Researcher: How does a nanobody grip a patch of leucines and prolines bordered by arginines? It has to bury greasy side chains while satisfying the charges beside them. The target is a helicase associated domain-containing protein from Streptomyces.

Target sequence: MRAGRGADTEGGLPIGKDALGSWVKRQCTLYTSLHPDQQHLLAAIGITLEAAQARVGPRDSRRRTTTPRFETDVAHARSYAAQHGHLASHAGEEHEGFPIGRWLAEHRQRARKTMGTSPQARVLASLDPWWNPPWPMRWQYAYHHARTHPDAPRAARWITAQRRAGPLLHPDQQQLLADIGISVGRLSFQRGPSCSL

Starting nanobody: QVQLQESGGGLVQAGGSLRLSCAASGRTSDDDLMGWFRQAPGTEREFVAAIYGISGSSYYADSVKGRFTISIDKAKNTVYLQMNSLKPEDTAVYYCAAIVEDPYGDYYLYWGQGTQVTVSS

The two are predicted to dock like this:
């Protein structure tokens, strides 16, 4: 997650008029790229999507619209997401003759530069909230392959590796695995005393 | 293939700071996931912090959030753990860990030798 759960600060809002205003503006600018739990917390203090869009103001409106080229090309991403339920294409993948893998990779690179605030990034996030995760895309692709083909030998090997790696995995990766029945908790999955009896 | 060398452990008084380093040698990539675990006597290893090299995204155990900061210097293949506001409960052997993908797509978990951190009252 670009704004990440770890970006949520305990201790509340910054003190002082300028610091508070800058913090609020940053949250409004990044609003659609925040985790839903962060959006919910912001809504509790009066920052909703509508309020966030109003606070960005006219000078940011030049960045709030997509380009005609993007609007043409994104139809392929919409079609891909409708068919697959995600945007985790591998780099060489084509869809309807369109180079969707390279196209998405380029947009992920651009999103890093804008911290996910561009109108293009917001559209892509609406199709798949994990379209640009903090982990490598090959992990996200492998996850969806394992979800849809759990009996394939490659998926079985990948799942075994996730169980060994589990304690290091991002909390959201751990949750994604749990959603398909794969628990990768801490290393304490070693056999306990009851197993050694 | 991959070797992890920790350094920076030692004795410090409560409220103090230490910075741990973990230098990786051998085959590594920007996609590698690196992090820190710790183990106190009579306990299981517990997760402390991790970072993805490619994105710079980091995450922490709740017990260290706000006090510890993980970072990476990609040019040196070195991961750091800045530990501030140390408590006696932070006393443990700290282990560096890395997940590395081999050329065949298999993932391997590597461990360092560990470095002792002791926080006195």
């Amino acid at each position: 997650m670009r704004a990440g759960r770890g970006a949520d600060t305990e201790g509340g809002l910054p003190i002082g008029k300028d610091a508070l205003g800058s913090w609020v503006k940053r949250q409004c600018t990044l609003y659609t790229s925040l985790h839903p739990d962060q959006q919910h917390l912001l809504a509790a203090i009066g920052i909703t999507l509508e309020a966030a869009q109003a606070r960005v103001g006219p000078r940011d409106s030049r960045r709030r619209t997509t380009t005609p080229r993007f609007e043409t090309d994104v139809a392929h991403a919409r079609s891909y997401a409708a068919q697959h339920g995600h945007l985790a294409s591998h780099a060489g993948e084509e869809h309807e003759g369109f180079p969707i893998g390279r196209w998405l990779a380029e947009h992920r690179q651009r999103a890093r530069k804008t911290m996910g605030t561009s109108p293009q990034a917001r559209v892509l996030a609406s199709l798949d909230p994990w379209w640009n995760p903090p982990w490598p895309m090959r992990w996200q692709y492998a996850y969806h392959h394992a979800r849809t083909h759990p009996d394939a030998p490659r998926a079985a090997r990948w799942i075994t590796a996730q169980r060994r790696a589990g304690p290091l995995l991002h909390p959201d990766q751990q949750q994604l695995l749990a959603d398909i029945g794969i628990s990768v908790g801490r290393l304490s999955f070693q056999r306990g005393p009851s197993c050694s009896l | 293939q991959v070797q992890l060398q920790e350094s920076g452990g030692g004795l410090v008084q409560a409220g103090g700071s230490l910075r741990l380093s973990c230098a990786a040698s051998g085959r590594t990539s920007d996609d590698d996931l690196m992090g820190w675990f710790r183990q106190a006597p009579g306990t299981e290893r517990e997760f402390v912090a991790a970072i993805y090299g490619i994105s710079g995204s980091s995450y922490y155990a709740d017990s260290v959030k706000g006090r510890f900061t993980i970072s990476i210097d990609k040019a040196k293949n070195t991961v750091y753990l800045q530990m501030n506001s140390l408590k006696p409960e932070d006393t443990a052997v700290y282990y560096c860990a890395a997940i590395v993908e081999d050329p065949y797509g298999d993932y391997y978990l590597y461990w360092g030798q560990g470095t002792q951190v002791t926080v006195s009252s």

Modeller: Every structure and binding effect here comes from a computational prediction of the interface, not a measurement. Numbering is sequential along each chain, without an antibody scheme. Each round mutates the template, the best nanobody so far.

Researcher: What does S58T/Y107G do? S58 has no stable contact, while Y107 in CDR3 rests on target A161 and hydrogen-bonds through its backbone to R164.

Modeller: Predicted affinity falls sharply, and no reliable pose emerges. Losing the ring may cost packing, but the mutations' effects cannot be separated.

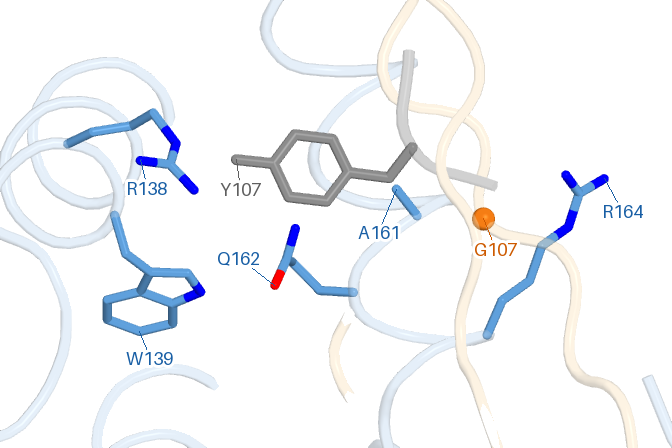
Y107G near target A161 and R164, with the old side chain gray, the new residue orange and target residues blue. Throughout, dashed lines are the polar contacts of just the one model drawn; the text counts only contacts that most of the models share.

Researcher: And Y52F/I99V/D106N? Y52 lies against target W135 and P136 and hydrogen-bonds to Q173, I99 touches target A165 and L168, and D106 pairs with target R157.

Modeller: This is predicted to weaken binding greatly, leaving the placement uncertain. A hydroxyl, some bulk and a charge disappear together, and any could matter.

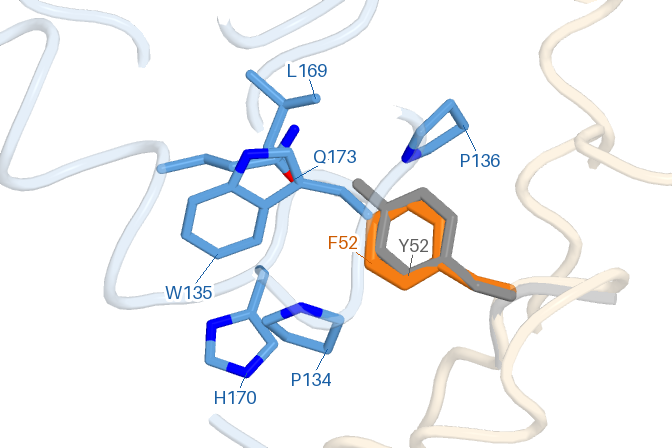
Y52F laid onto the template's pose near target W135, P136 and Q173.

Researcher: What about Y59S/Y107D? Y107 sits on target A161, while Y59 in CDR2 spans target L168 to P171, hydrogen-bonding to the backbones of L168 and H170.

Modeller: Predicted affinity falls steeply, with no dependable pose. Serine is probably too short to replace Y59, though the other lost ring may contribute.

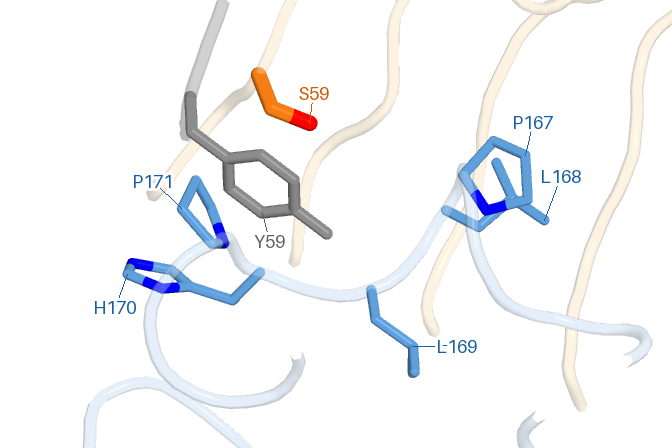
Y59S beside target L168, L169, H170 and P171.

Researcher: Take D31Q/L33A/L109F. D31 touches target P136 and forms a salt bridge with R138, L33 meets target L168 and L169, and L109 grazes target R164 and L168.

Modeller: The combination is predicted to weaken binding. Its contacts are unresolved, so lost charge and altered packing are only possible explanations.

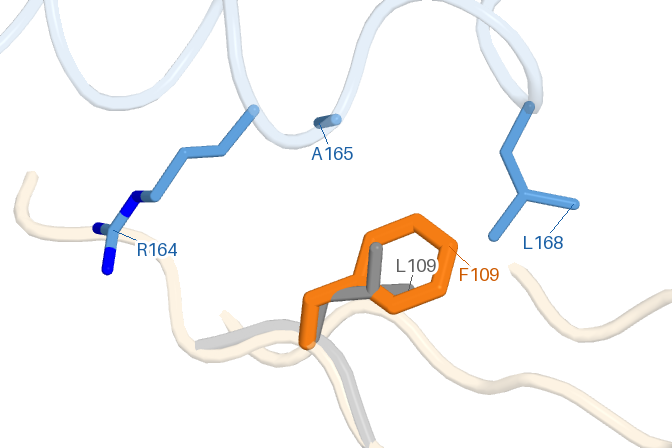
L109F laid onto the template's pose near target R164, A165 and L168.

Researcher: What of Y107F alone, at the ring lying on target A161?

Modeller: Predicted affinity falls sharply, and the pose becomes uncertain. Only the hydroxyl is removed, and the hydrogen bond to target R164 uses the backbone, so the contacts do not explain this.

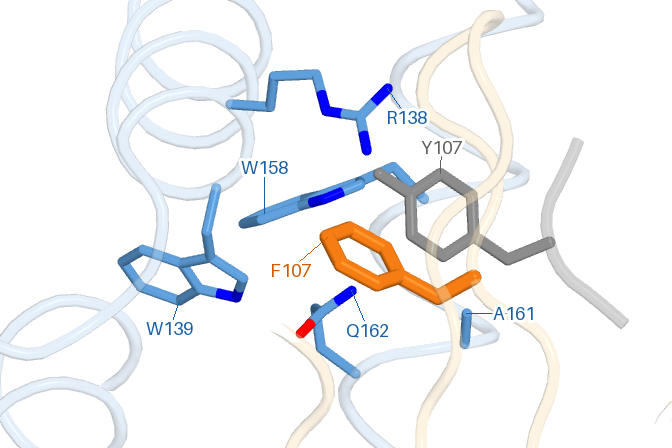
Y107F near target W158, A161 and Q162.

Researcher: And Y59P, replacing the tyrosine along target L168 to P171?

Modeller: It is predicted to weaken binding severely, with no trustworthy placement. Proline lacks the aromatic ring and hydroxyl, and may also distort the binder's strand.

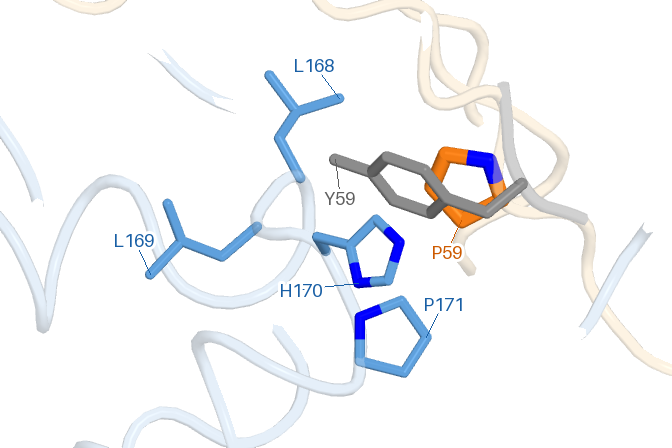
Y59P laid onto the template's pose beside target L168 to P171.

Researcher: How does L33M fare, where CDR1 meets target L168 and L169?

Modeller: Predicted affinity falls, and the new contacts are unclear. Methionine is also hydrophobic, so leucine's branched shape may matter. The starting design remains the template.

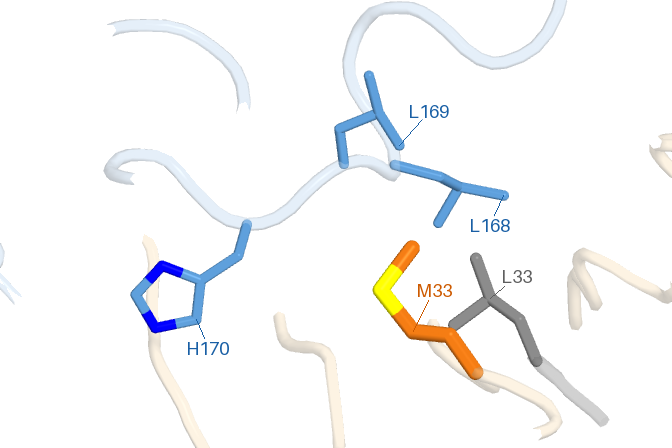
L33M beside target L168, L169 and H170.

Researcher: Consider T28I/I99H/Y107G. T28 has no lasting contact, I99 touches target A165 and L168, and Y107 engages target A161 and R164.

Modeller: Predicted affinity rises sharply, and this becomes the template. The pose shifts. H99 hydrogen-bonds to the backbone of target A161 and rests on A165, G107 keeps the backbone bond to target R164, and I28 still lacks a steady partner. Binder F47 and I54 gain packing against target P167 and P136, respectively. Glycine may let the loop settle around histidine, but no mutation is isolated. Given the first round, the effect of Y107G seems to depend on its company.

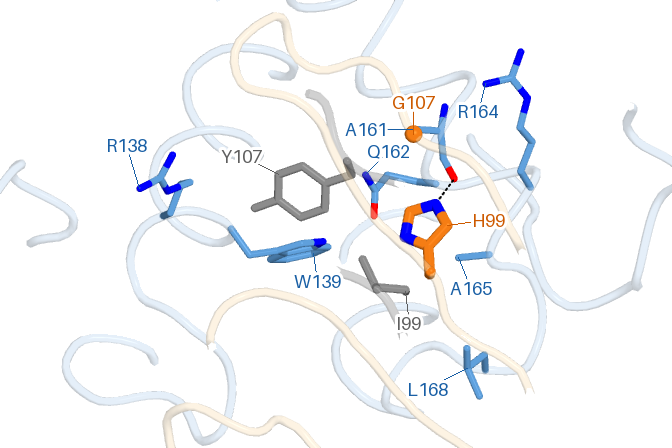
Y107G and I99H near target A161, R164 and A165.

Researcher: What about E101L/G107V? E101 now hydrogen-bonds to target Q162, and the G107 backbone to target R164.

Modeller: The pair is predicted to weaken binding greatly. In a shifted pose, L101 engages target R138 and V107 touches target A161, but binder F47 leaves target P167 and L168, and binder L33 leaves target L169. The new contacts apparently come at the hydrophobic patch's expense.

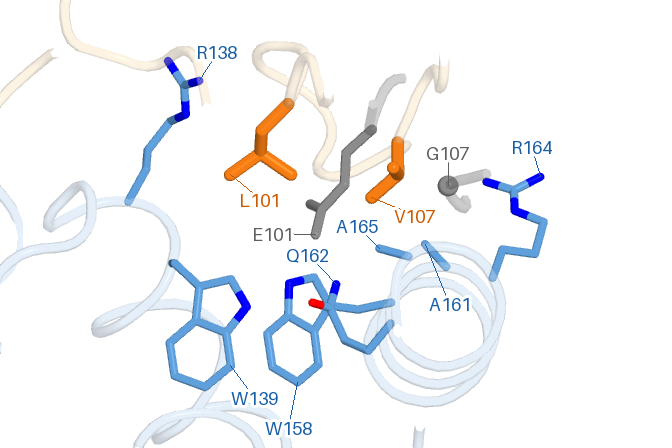
E101L and G107V near target R138, A161, Q162 and R164.

Researcher: And Y52W? The tyrosine contacts target W135 and P136 and hydrogen-bonds to Q173.

Modeller: Predicted affinity falls. Tryptophan keeps the same partners, so the contacts offer no explanation, although a shift in pose suggests the larger ring fits less comfortably.

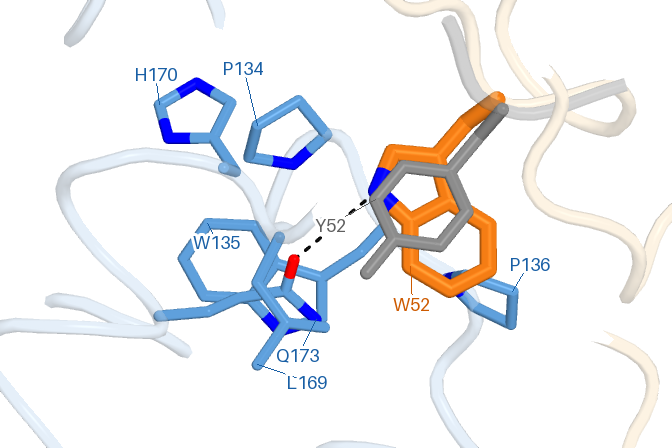
Y52W near target W135, P136 and Q173.

Researcher: What does G105S do? This CDR3 glycine only brushes target R154, R157, W158 and A161.

Modeller: Predicted affinity falls steeply. Serine grazes target R157 and A161, and binder W111 gains target P193. However, H99 loses its bond to target A161, and D106 and G107 lose their links to target R164. Glycine probably permits a loop shape that positions its neighbours.

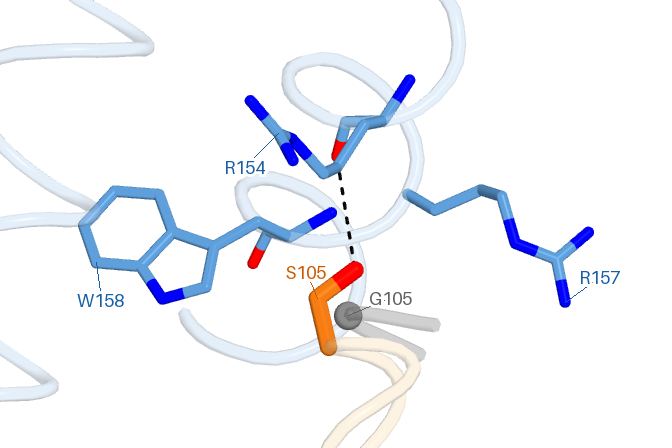
G105S beside target R154, R157 and W158.

Researcher: How about Y52K/Y110S? Y52 sits against target W135, P136 and Q173, while Y110 scarcely reaches target Q190.

Modeller: They are predicted to weaken binding severely, and no reliable pose remains. Lysine plausibly cannot replace the ring's flat surface, but Y110S may share responsibility.

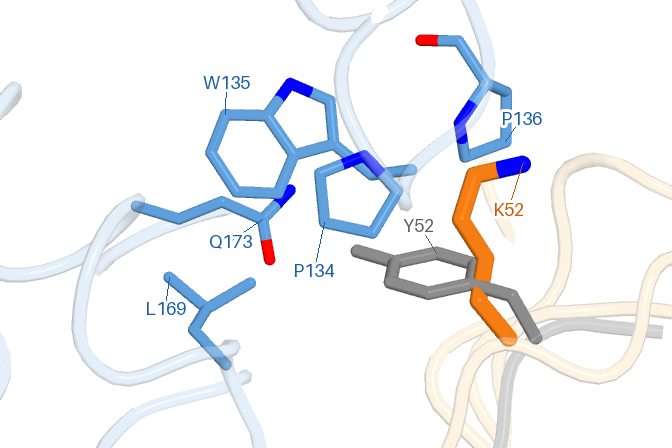
Y52K laid onto the template's pose near target W135, P136 and Q173.

Researcher: And S55T? This CDR2 serine hydrogen-bonds to the backbone of target P134.

Modeller: It is predicted to strengthen binding and joins the template. Threonine keeps that bond and adds packing against target P134 and W135, although binder D106 stops packing against target R157. The extra methyl group likely buries more surface while the hydroxyl keeps its job.

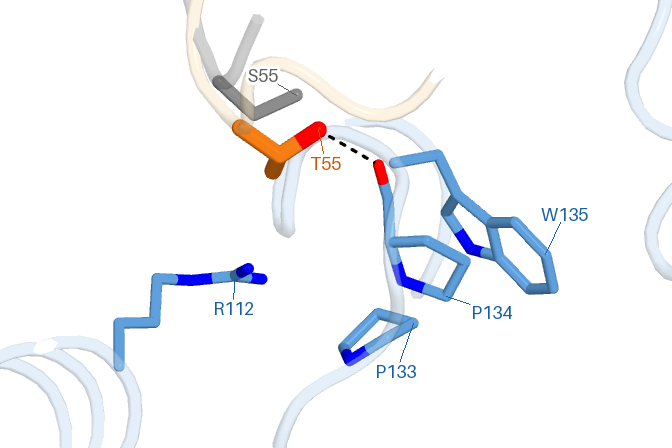
S55T beside target P133, P134 and W135.

Researcher: What happens with H99I/Y104S? H99 touches target A161 and A165, bonding to the A161 backbone, and the Y104 backbone bonds to target R157.

Modeller: Predicted affinity falls sharply. The pose moves: I99 meets target A165 and L168 without the hydrogen bond, and S104 has no stable partner. Binder E44 gains a salt bridge to target R186, but binder F47 and T55 lose some packing. This fits an anchoring role for histidine, though Y104S clouds the inference.

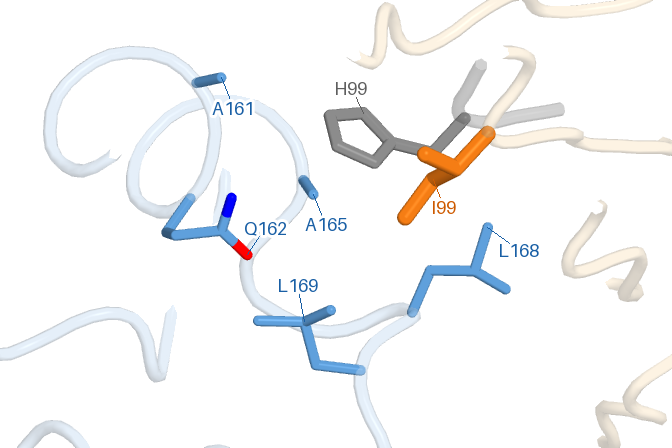
H99I near target A161, A165 and L168.

Researcher: And D31E/S58T? D31 now touches target P136, and S58 has no regular contact.

Modeller: Predicted affinity rises, so both are kept. E31 still touches target P136 and T58 has no steady partner, leaving the gain unexplained.

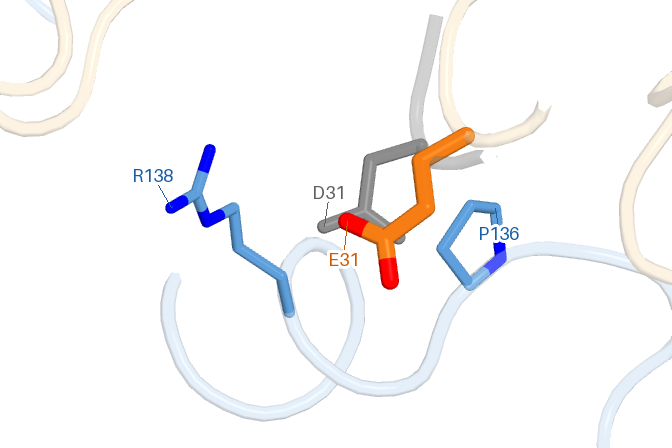
D31E near target P136 and R138.

Researcher: Which design is best overall?

Modeller: The one carrying T28I/D31E/S55T/S58T/I99H/Y107G. Its interface is confidently modelled, and its predicted affinity is far above the starting design's.

Final nanobody: QVQLQESGGGLVQAGGSLRLSCAASGRISDEDLMGWFRQAPGTEREFVAAIYGITGSTYYADSVKGRFTISIDKAKNTVYLQMNSLKPEDTAVYYCAAHVEDPYGDGYLYWGQGTQVTVSS

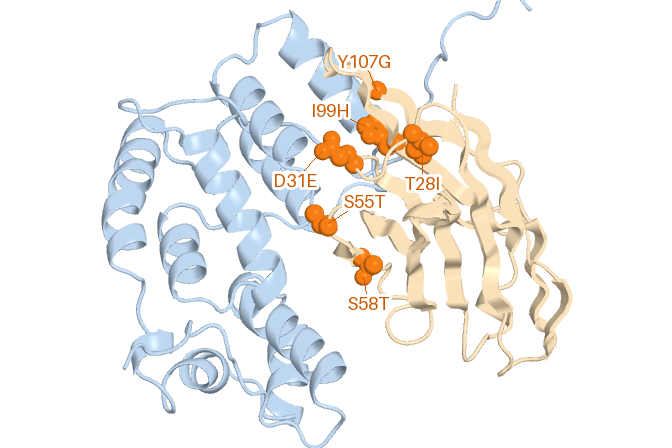
The final complex, with the target pale blue, the binder pale orange and side chains that differ from the start as orange spheres.

Researcher: So what does this target want from a binder?

Modeller: The predictions favor hydrophobic cover over target P167, L168 and L169, supplied by binder L33 and the aromatic F37, F47 and Y59, with Y59 also bonding to the target's backbone. Along target P134 to P136, they favor side chains that both pack and hydrogen-bond, namely binder Y52 and T55.

In CDR3, they favor H99 reaching the backbone of target A161, together with glycines at 105 and 107. That arrangement places binder E101 at target Q162 and the acidic D106 against target R164.

They disfavor replacing binder L33, Y52 or Y59, and adding even a small side chain at 105. Above all, avoid judging a mutation by its own contacts alone, since a new local contact can accompany a shifted pose and lower predicted affinity.